The starting design is a 72-residue minibinder whose first and third helices lie against its target, an XRE family transcriptional regulator from Chryseobacterium. Every structure and binding outcome described here is computed, and none has been measured.

Target sequence: MAYEKKKTQREIDAENIPDEFGVLKRFYLGVFYVIAVERMHGFRTFCEKHGLDTGNLSRIIKTPTMKFNPQYLSILVVHYGFSAHWLLTGEGPMIVNTEETPEE

Starting binder sequence: NNPFYEYEDFIEDMTIGAKMLLEMLKSKGDPSEREKEIIRMLEEILRKFKNGEISNREFYERVRAVFLKALQ

This is the structural model for those sequences.
């Protein structure tokens, strides 16, 4: 009764990503962060905005051995200010804090 | 015509994101006071949602608020 088996599998898959796929974990945390913060209507909206295959990316979290294109990281870096260093290594701040209040 | 937060896939993704942030913060050996507060907020939000105490909309808005707070 207390367990939701269908949602548990998706969470288990994310938690079981090997260390060599730590970049993948940080990528998905970043994507879900962007979806929430930018008030996007879902994972499909994020993917369509950036020309990504929604089905492929939706499945990788369930099957971490699927191919992951490292160029996907540049979307978070270029469009949303994520630290490439954090994405690649887990070290440092997740977002490069660009607090600019231009008087321009 | 359903609000986007009423879709099961959307809420599942927000739950995964919230749990991933929580795990990341708890795995740090010496969390700051700010990070401890965020941990408490995430645990409370996840507990209340699991118990049916808050709606999909409220869950989404609270998760979003924590994400915004975590990076400031």
């Amino acid at each position: 009764m207390a367990y939701e088996k269908k949602k548990t599998q998706r969470e288990i898959d994310a938690e079981n990503i090997p260390d060599e796929f730590g970049v993948l974990k940080r990528f998905y945390l970043g994507v879900f962060y962007v979806i929430a913060v930018e008030r996007m209507h879902g994972f499909r909206t994020f993917c369509e905005k950036h020309g990504l295959d929604t089905g492929n990316l939706s499945r990788i979290i369930k099957t971490p051995t699927m191919k992951f294109n490292p160029q996907y990281l540049s979307i978070l870096v270029v469009h949303y200010g994520f630290s490439a260093h954090w994405l690649l290594t887990g070290e440092g701040p997740m977002i490069v804090n660009t607090e600019e209040t231009p008087e321009e | 015509n359903n609000p986007f937060y009423e879709y099961e896939d959307f809420i599942e993704d927000m739950t995964i994101g919230a749990k991933m942030l929580l795990e990341m913060l708890k795995s740090k050996g010496d969390p700051s006071e700010r990070e401890k507060e965020i941990i408490r907020m995430l645990e409370e939000i996840l507990r209340k949602f699991k118990n049916g105490e808050i709606s999909n909309r409220e869950f989404y808005e609270r998760v979003r608020a924590v994400f915004l707070k975590a990076l400031q």

Along binder helix 1, Met14, Ile16, Met20 and Met24 cover a largely nonpolar target surface made of Tyr28, Leu29, Phe32, Ile35, Ala36 and Trp86. The binder's Asp13 and Lys19 form salt bridges with target Arg10 and Glu11, respectively, and its Phe4 and Phe10 rest against target His41. From helix 3, Tyr60, Glu61 and Arg64 gather around target Arg39, while Phe67, Leu68 and Leu71 cover a patch formed by target Tyr33, Ala36, Val37, Met94 and Ile95. Each variant mutates the binder and is compared with the reference, the best design so far, which is initially this one.

The mutation p.Phe4His, in the loop before helix 1, is predicted to impair binding severely. Phenylalanine lies against target His41, whereas the smaller, more polar histidine finds no lasting partner. The binder shifts, gaining contacts with target Thr8 and Glu11 but losing the hydrogen bond from its Tyr60 to target Arg39. The phenyl ring may therefore help position the whole binder.

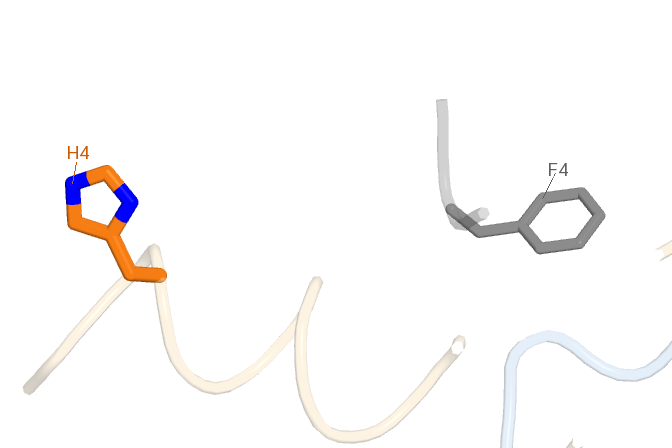
Close-up of p.Phe4His with the old binder laid onto the new pose, the old side chain gray and the new one orange; target residues, blue in other close-ups, are too distant to draw. These views use one predicted model apiece and draw its polar contacts as dashes; the description keeps to bonds found in a majority of the models.

With p.Asp13Val in helix 1, predicted affinity is much lower. Aspartate pairs with target Arg10 and touches Phe32. Valine keeps Phe32 and adds target Ile35 and Phe43, but cannot form a salt bridge. The binder moves, and its Met14 loses target Ile35. The extra nonpolar contact apparently cannot replace the charge pair.

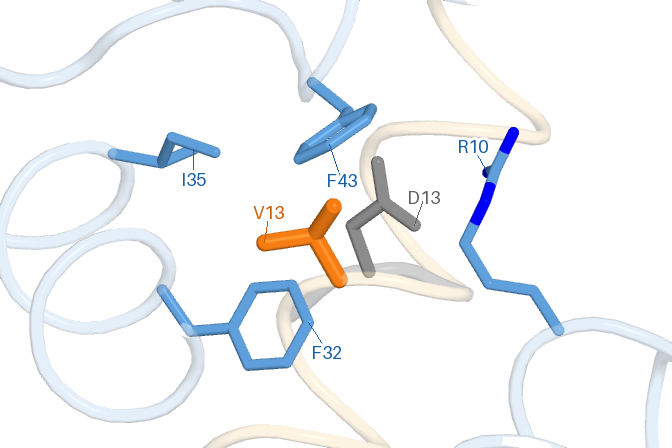
The p.Asp13Val site with target Arg10, Phe32, Ile35 and Phe43.

One residue along, p.Met14Ile makes the modelled interaction weaker. Methionine reaches target Ile35 and Ala36, while isoleucine holds no consistent contact with the target. Both are hydrophobic, so the difference probably lies in shape: isoleucine branches near the backbone and lacks methionine's flexible reach.

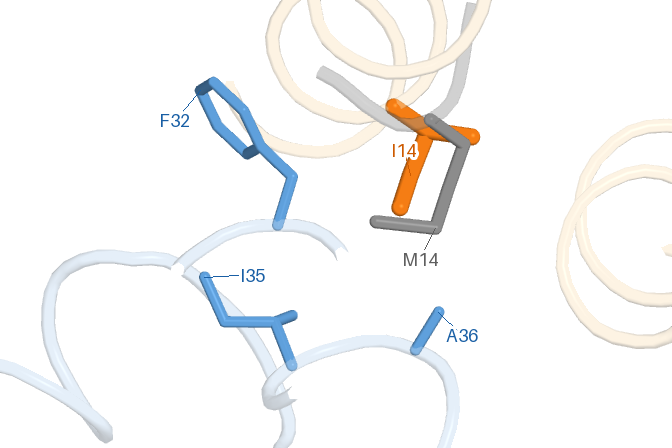
The p.Met14Ile site with target Phe32, Ile35 and Ala36.

The helix 1 variant p.Phe10Lys is predicted to bind far more weakly. The ring covers His41 and Gly42 in a target loop, and lysine retains only His41. As the binder shifts, its Phe4, Met14 and Tyr60 lose their respective contacts with target His41, Ile35 and Arg39. A broad ring seems to brace this region in a way that a slender, charged chain cannot.

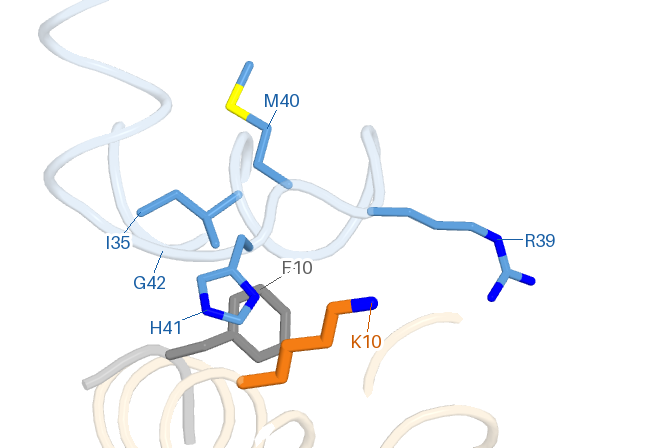
The p.Phe10Lys site with target Ile35, Arg39, Met40, His41 and Gly42.

Shortening an acidic side chain in helix 1 with p.Glu12Asp leaves predicted affinity about the same. Glutamate leans on target Arg10, whereas aspartate touches and hydrogen-bonds to target Thr8. Binder Ile16 gains target Glu11 and Ala14, but binder Lys19 comes near the similarly charged target Lys7. These changes may cancel out, and the mutation is not kept.

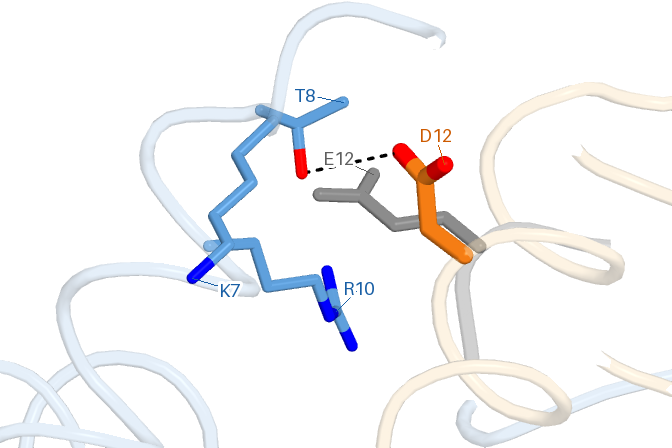
The p.Glu12Asp site with target Lys7, Thr8 and Arg10.

Farther along helix 1, p.Met24Lys is predicted to impair binding. Methionine spans target Leu29 and Trp86, but lysine touches only the tryptophan. Although the side chains are similarly long and flexible, a charged tip is probably a poor match for this nonpolar patch.

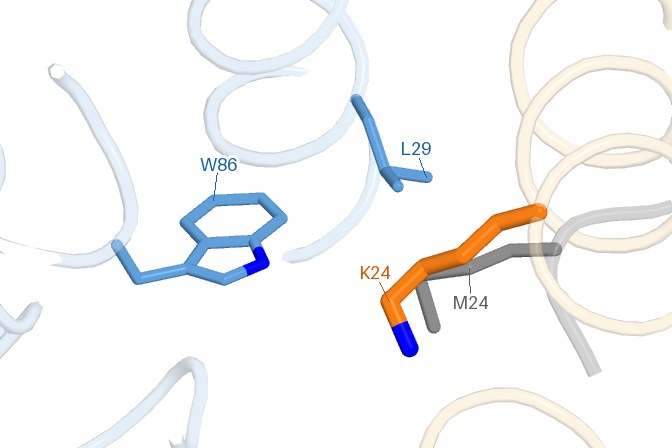
The p.Met24Lys site with target Leu29 and Trp86.

In helix 2, p.Asn51Lys is predicted to improve binding. Asparagine has no stable target contact, and lysine only grazes target Tyr3. Elsewhere, binder Phe10, Glu12 and Ile16 gain contacts with target Ile35, Thr8 and Glu11, respectively. The benefit may come from this closer seating of helix 1, since the local contact explains little. This variant becomes the reference.

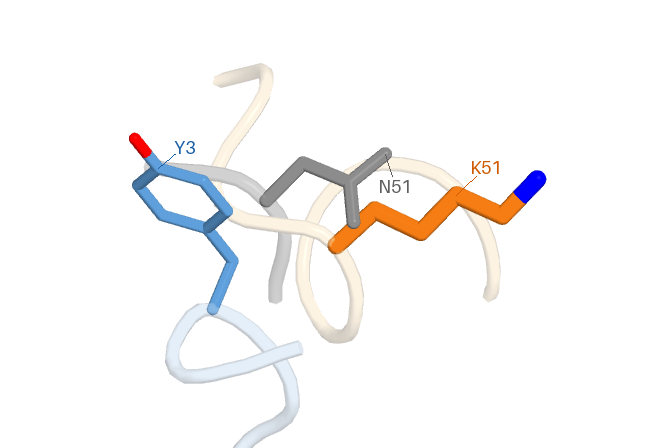
The p.Asn51Lys site with target Tyr3.

With p.Arg64Tyr in helix 3, the modelled interaction gets much weaker. Arginine hydrogen-bonds to the backbone of target Ala36 and Val37 and lies against both, as well as against target Arg39 despite their shared charge. The tyrosine variant cannot be placed reliably on the target, so its contacts are unknown. The backbone bonds plausibly matter more than relief from charge repulsion.

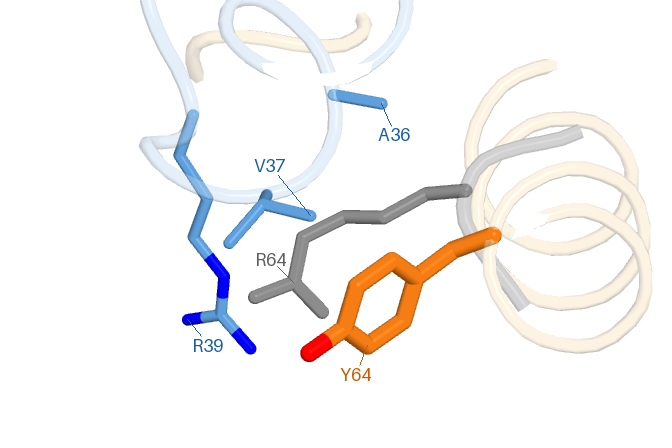
The p.Arg64Tyr site with target Ala36, Val37 and Arg39.

A helical turn away, p.Leu68Phe lowers predicted affinity. Both side chains touch target Val37, so the larger ring finds no new partner. Binder Met20 gains target Lys25, while binder Ile16 loses target Ala14. The added bulk may disturb the fit, although these contacts do not establish a cause.

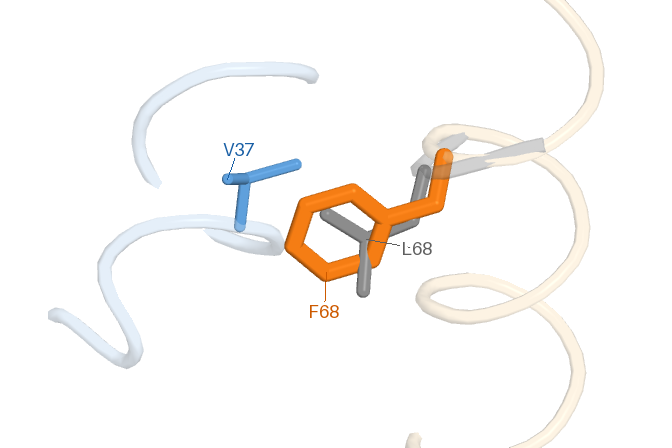
The p.Leu68Phe site with target Val37.

The variant p.Met20Glu, in helix 1, is predicted to bind much more weakly. Methionine sits against target Tyr28 and Leu29, and with glutamate no dependable arrangement of the complex emerges. A likely reason is the cost of stripping water from a carboxylate to press it against aromatic and aliphatic side chains.

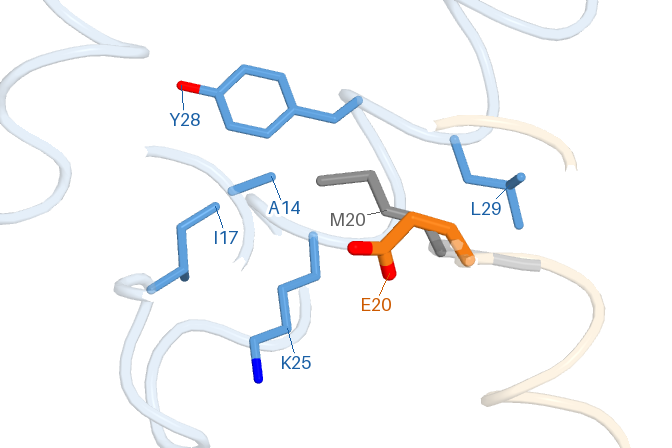
The p.Met20Glu site with target Ala14, Ile17, Lys25, Tyr28 and Leu29.

For p.Tyr60Leu in helix 3, predicted affinity is far lower. Tyrosine hydrogen-bonds to target Arg39, while leucine, shorter and without a hydroxyl, keeps no regular target contact. Binder Phe4 and Ile16 also lose target His41 and Ala14, respectively. New salt bridges from binder Asp9 and Glu12 to target Arg10, and a hydrogen bond from binder Asp13 to the target Phe43 backbone, evidently do not compensate.

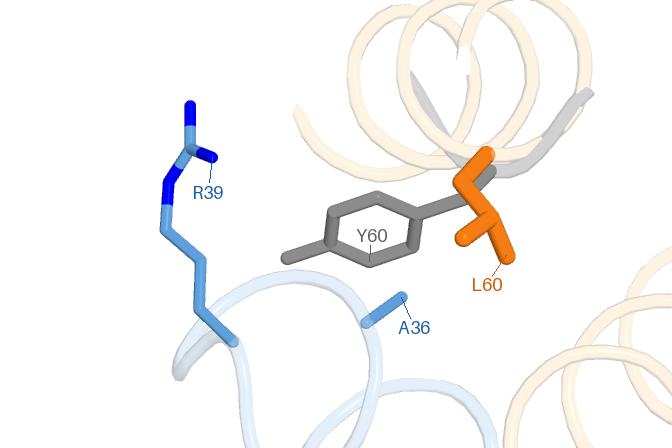
The p.Tyr60Leu site with target Ala36 and Arg39.

Exchanging a hydroxyl for a methyl group with p.Thr15Val, in helix 1, leaves the modelled interaction about as strong as before. Either residue only brushes target Glu11, which may explain the tolerance. Binder Met20 gains target Phe32, and binder Tyr60 gains contact and a backbone hydrogen bond with target Ala36, while binder Phe49 loses target Lys5. The reference keeps threonine.

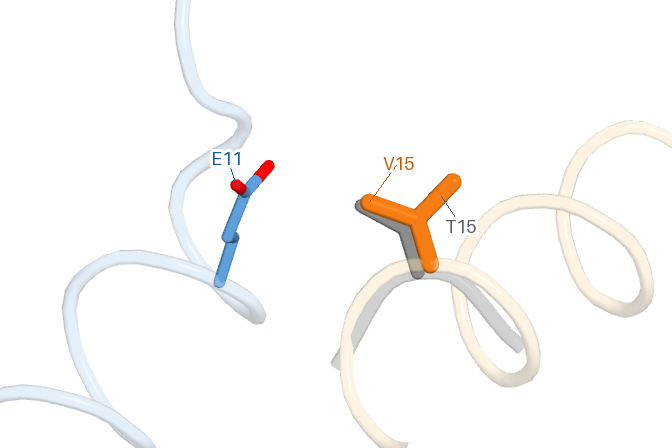
The p.Thr15Val site with target Glu11.

Back in helix 2, the variant p.Lys51Val is predicted to bind more tightly. Lysine skims target Tyr3, and valine skims both Tyr3 and Glu4, while the salt bridge from binder Lys19 to target Glu11 disappears. A compact nonpolar group may suit this spot beside the target's N-terminal segment, but such light contacts do not fully explain the gain. Val51 is carried forward in the new reference.

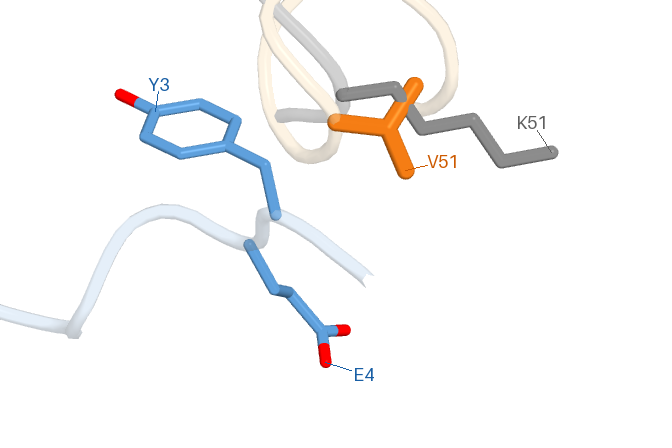
The p.Lys51Val site with target Tyr3 and Glu4.

With p.Leu68Lys in helix 3, the modelled interaction gets weaker. Lysine touches target Val37 just as leucine does, so the contacts alone offer no explanation. Taken with the phenylalanine result, this suggests that the site prefers a medium-sized aliphatic residue to a ring or a charge.

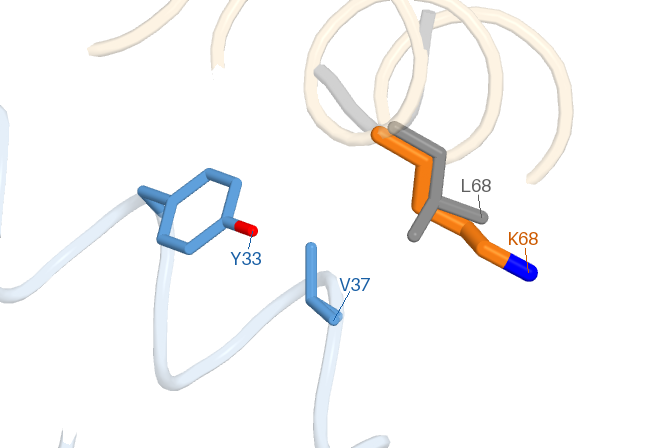
The p.Leu68Lys site with target Tyr33 and Val37.

The helix 2 mutation p.Val51Thr is predicted to impair binding. Threonine has nearly valine's shape but is more polar, and it loses the faint contacts with target Tyr3 and Glu4. Binder Lys50 loses its salt bridge to target Glu4 and binder Glu12 leaves target Arg10, although binder Lys19 pairs with target Glu11 again. Valine's nonpolar character may thus help keep the target's N-terminal segment alongside helix 2.

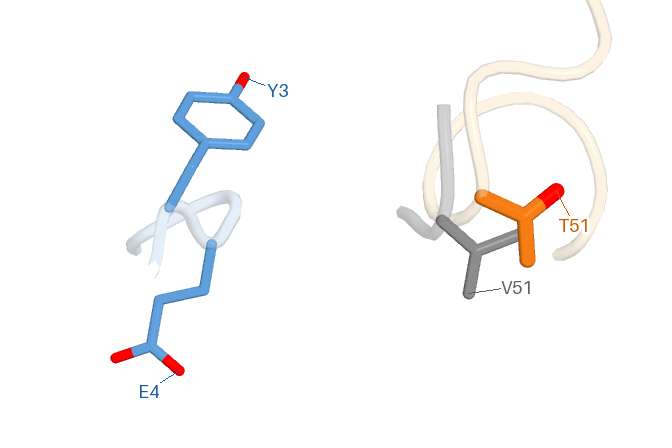
The p.Val51Thr site with target Tyr3 and Glu4.

Near the end of helix 3, p.Leu71Val makes predicted affinity higher. Both residues touch target Tyr33 and Ile95, but binder Phe67 now also reaches target Leu29. The smaller side chain may let the helix settle closer, outweighing a new approach between the negative charges of binder Glu23 and target Asp19. Val71 joins Val51 in the reference.

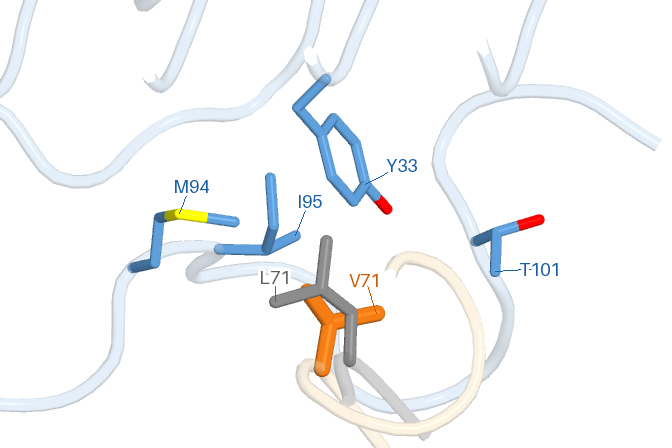
The p.Leu71Val site with target Tyr33, Met94, Ile95 and Thr101.

Lengthening an acidic side chain in helix 1 with p.Asp13Glu lowers predicted affinity. Glutamate keeps the charge and the contact with target Phe32, yet gives up the Arg10 salt bridge, instead touching target Gly42 and Phe43 and hydrogen-bonding to the Phe43 backbone. Binder Met20 gains target Phe32 and binder Glu23 moves away from target Asp19, but binder Ile16 and Met24 lose target Ala14 and Trp86, respectively. As with valine here, losing the Arg10 pairing is a plausible cause, which suggests that length matters alongside charge. The reference keeps aspartate.

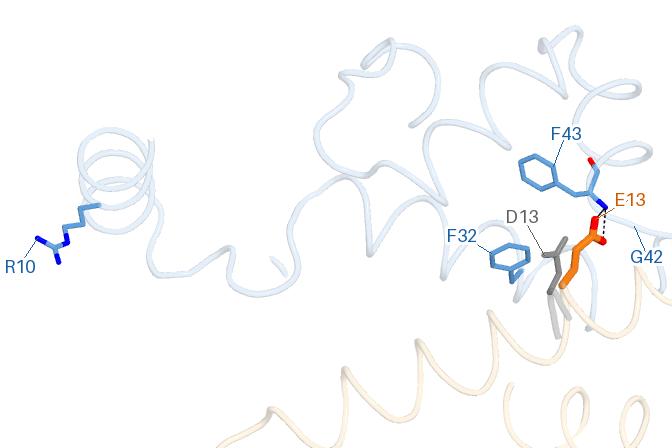
The p.Asp13Glu site with target Arg10, Phe32, Gly42 and Phe43.

The best design overall differs from the start by p.Asn51Val and p.Leu71Val. It is predicted to bind much more tightly than the starting design, and its interface is modelled with confidence.

Final binder sequence: NNPFYEYEDFIEDMTIGAKMLLEMLKSKGDPSEREKEIIRMLEEILRKFKVGEISNREFYERVRAVFLKAVQ

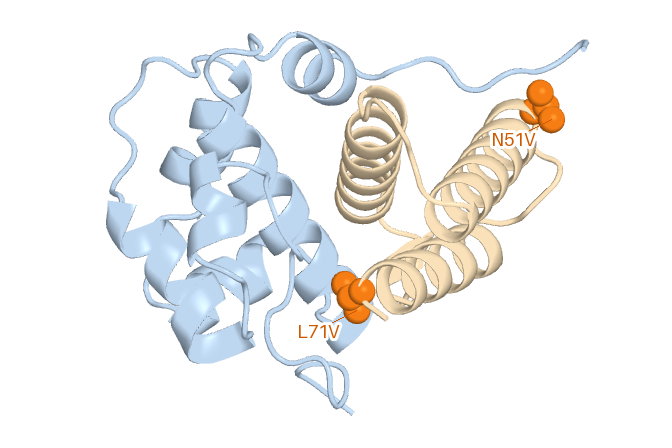
The whole final complex, with the target pale blue, the binder pale orange and the side chains that differ from the start as orange spheres.

Against this target, the predictions favor a nonpolar binding face held in place by well-positioned polar groups. On the binder, that means phenylalanines at 4 and 10 against target His41, and long, uncharged methionines at 14, 20 and 24 over the surface running from target Ile35 and Ala36 to Leu29 and Trp86. The favored polar anchors are a short acid at 13 for target Arg10, tyrosine at 60 for target Arg39, and arginine at 64 for the backbone of target Ala36 and Val37. Among the residues tried, leucine does best at binder position 68 and compact valine at 51 and 71, while 12 and 15 tolerate conservative changes.

The predictions argue against putting charges at binder positions 10, 20, 24 or 68, shortening the reach at 14, or adding bulk at 68. They also disfavor giving up a polar anchor, even when new contacts appear elsewhere in exchange.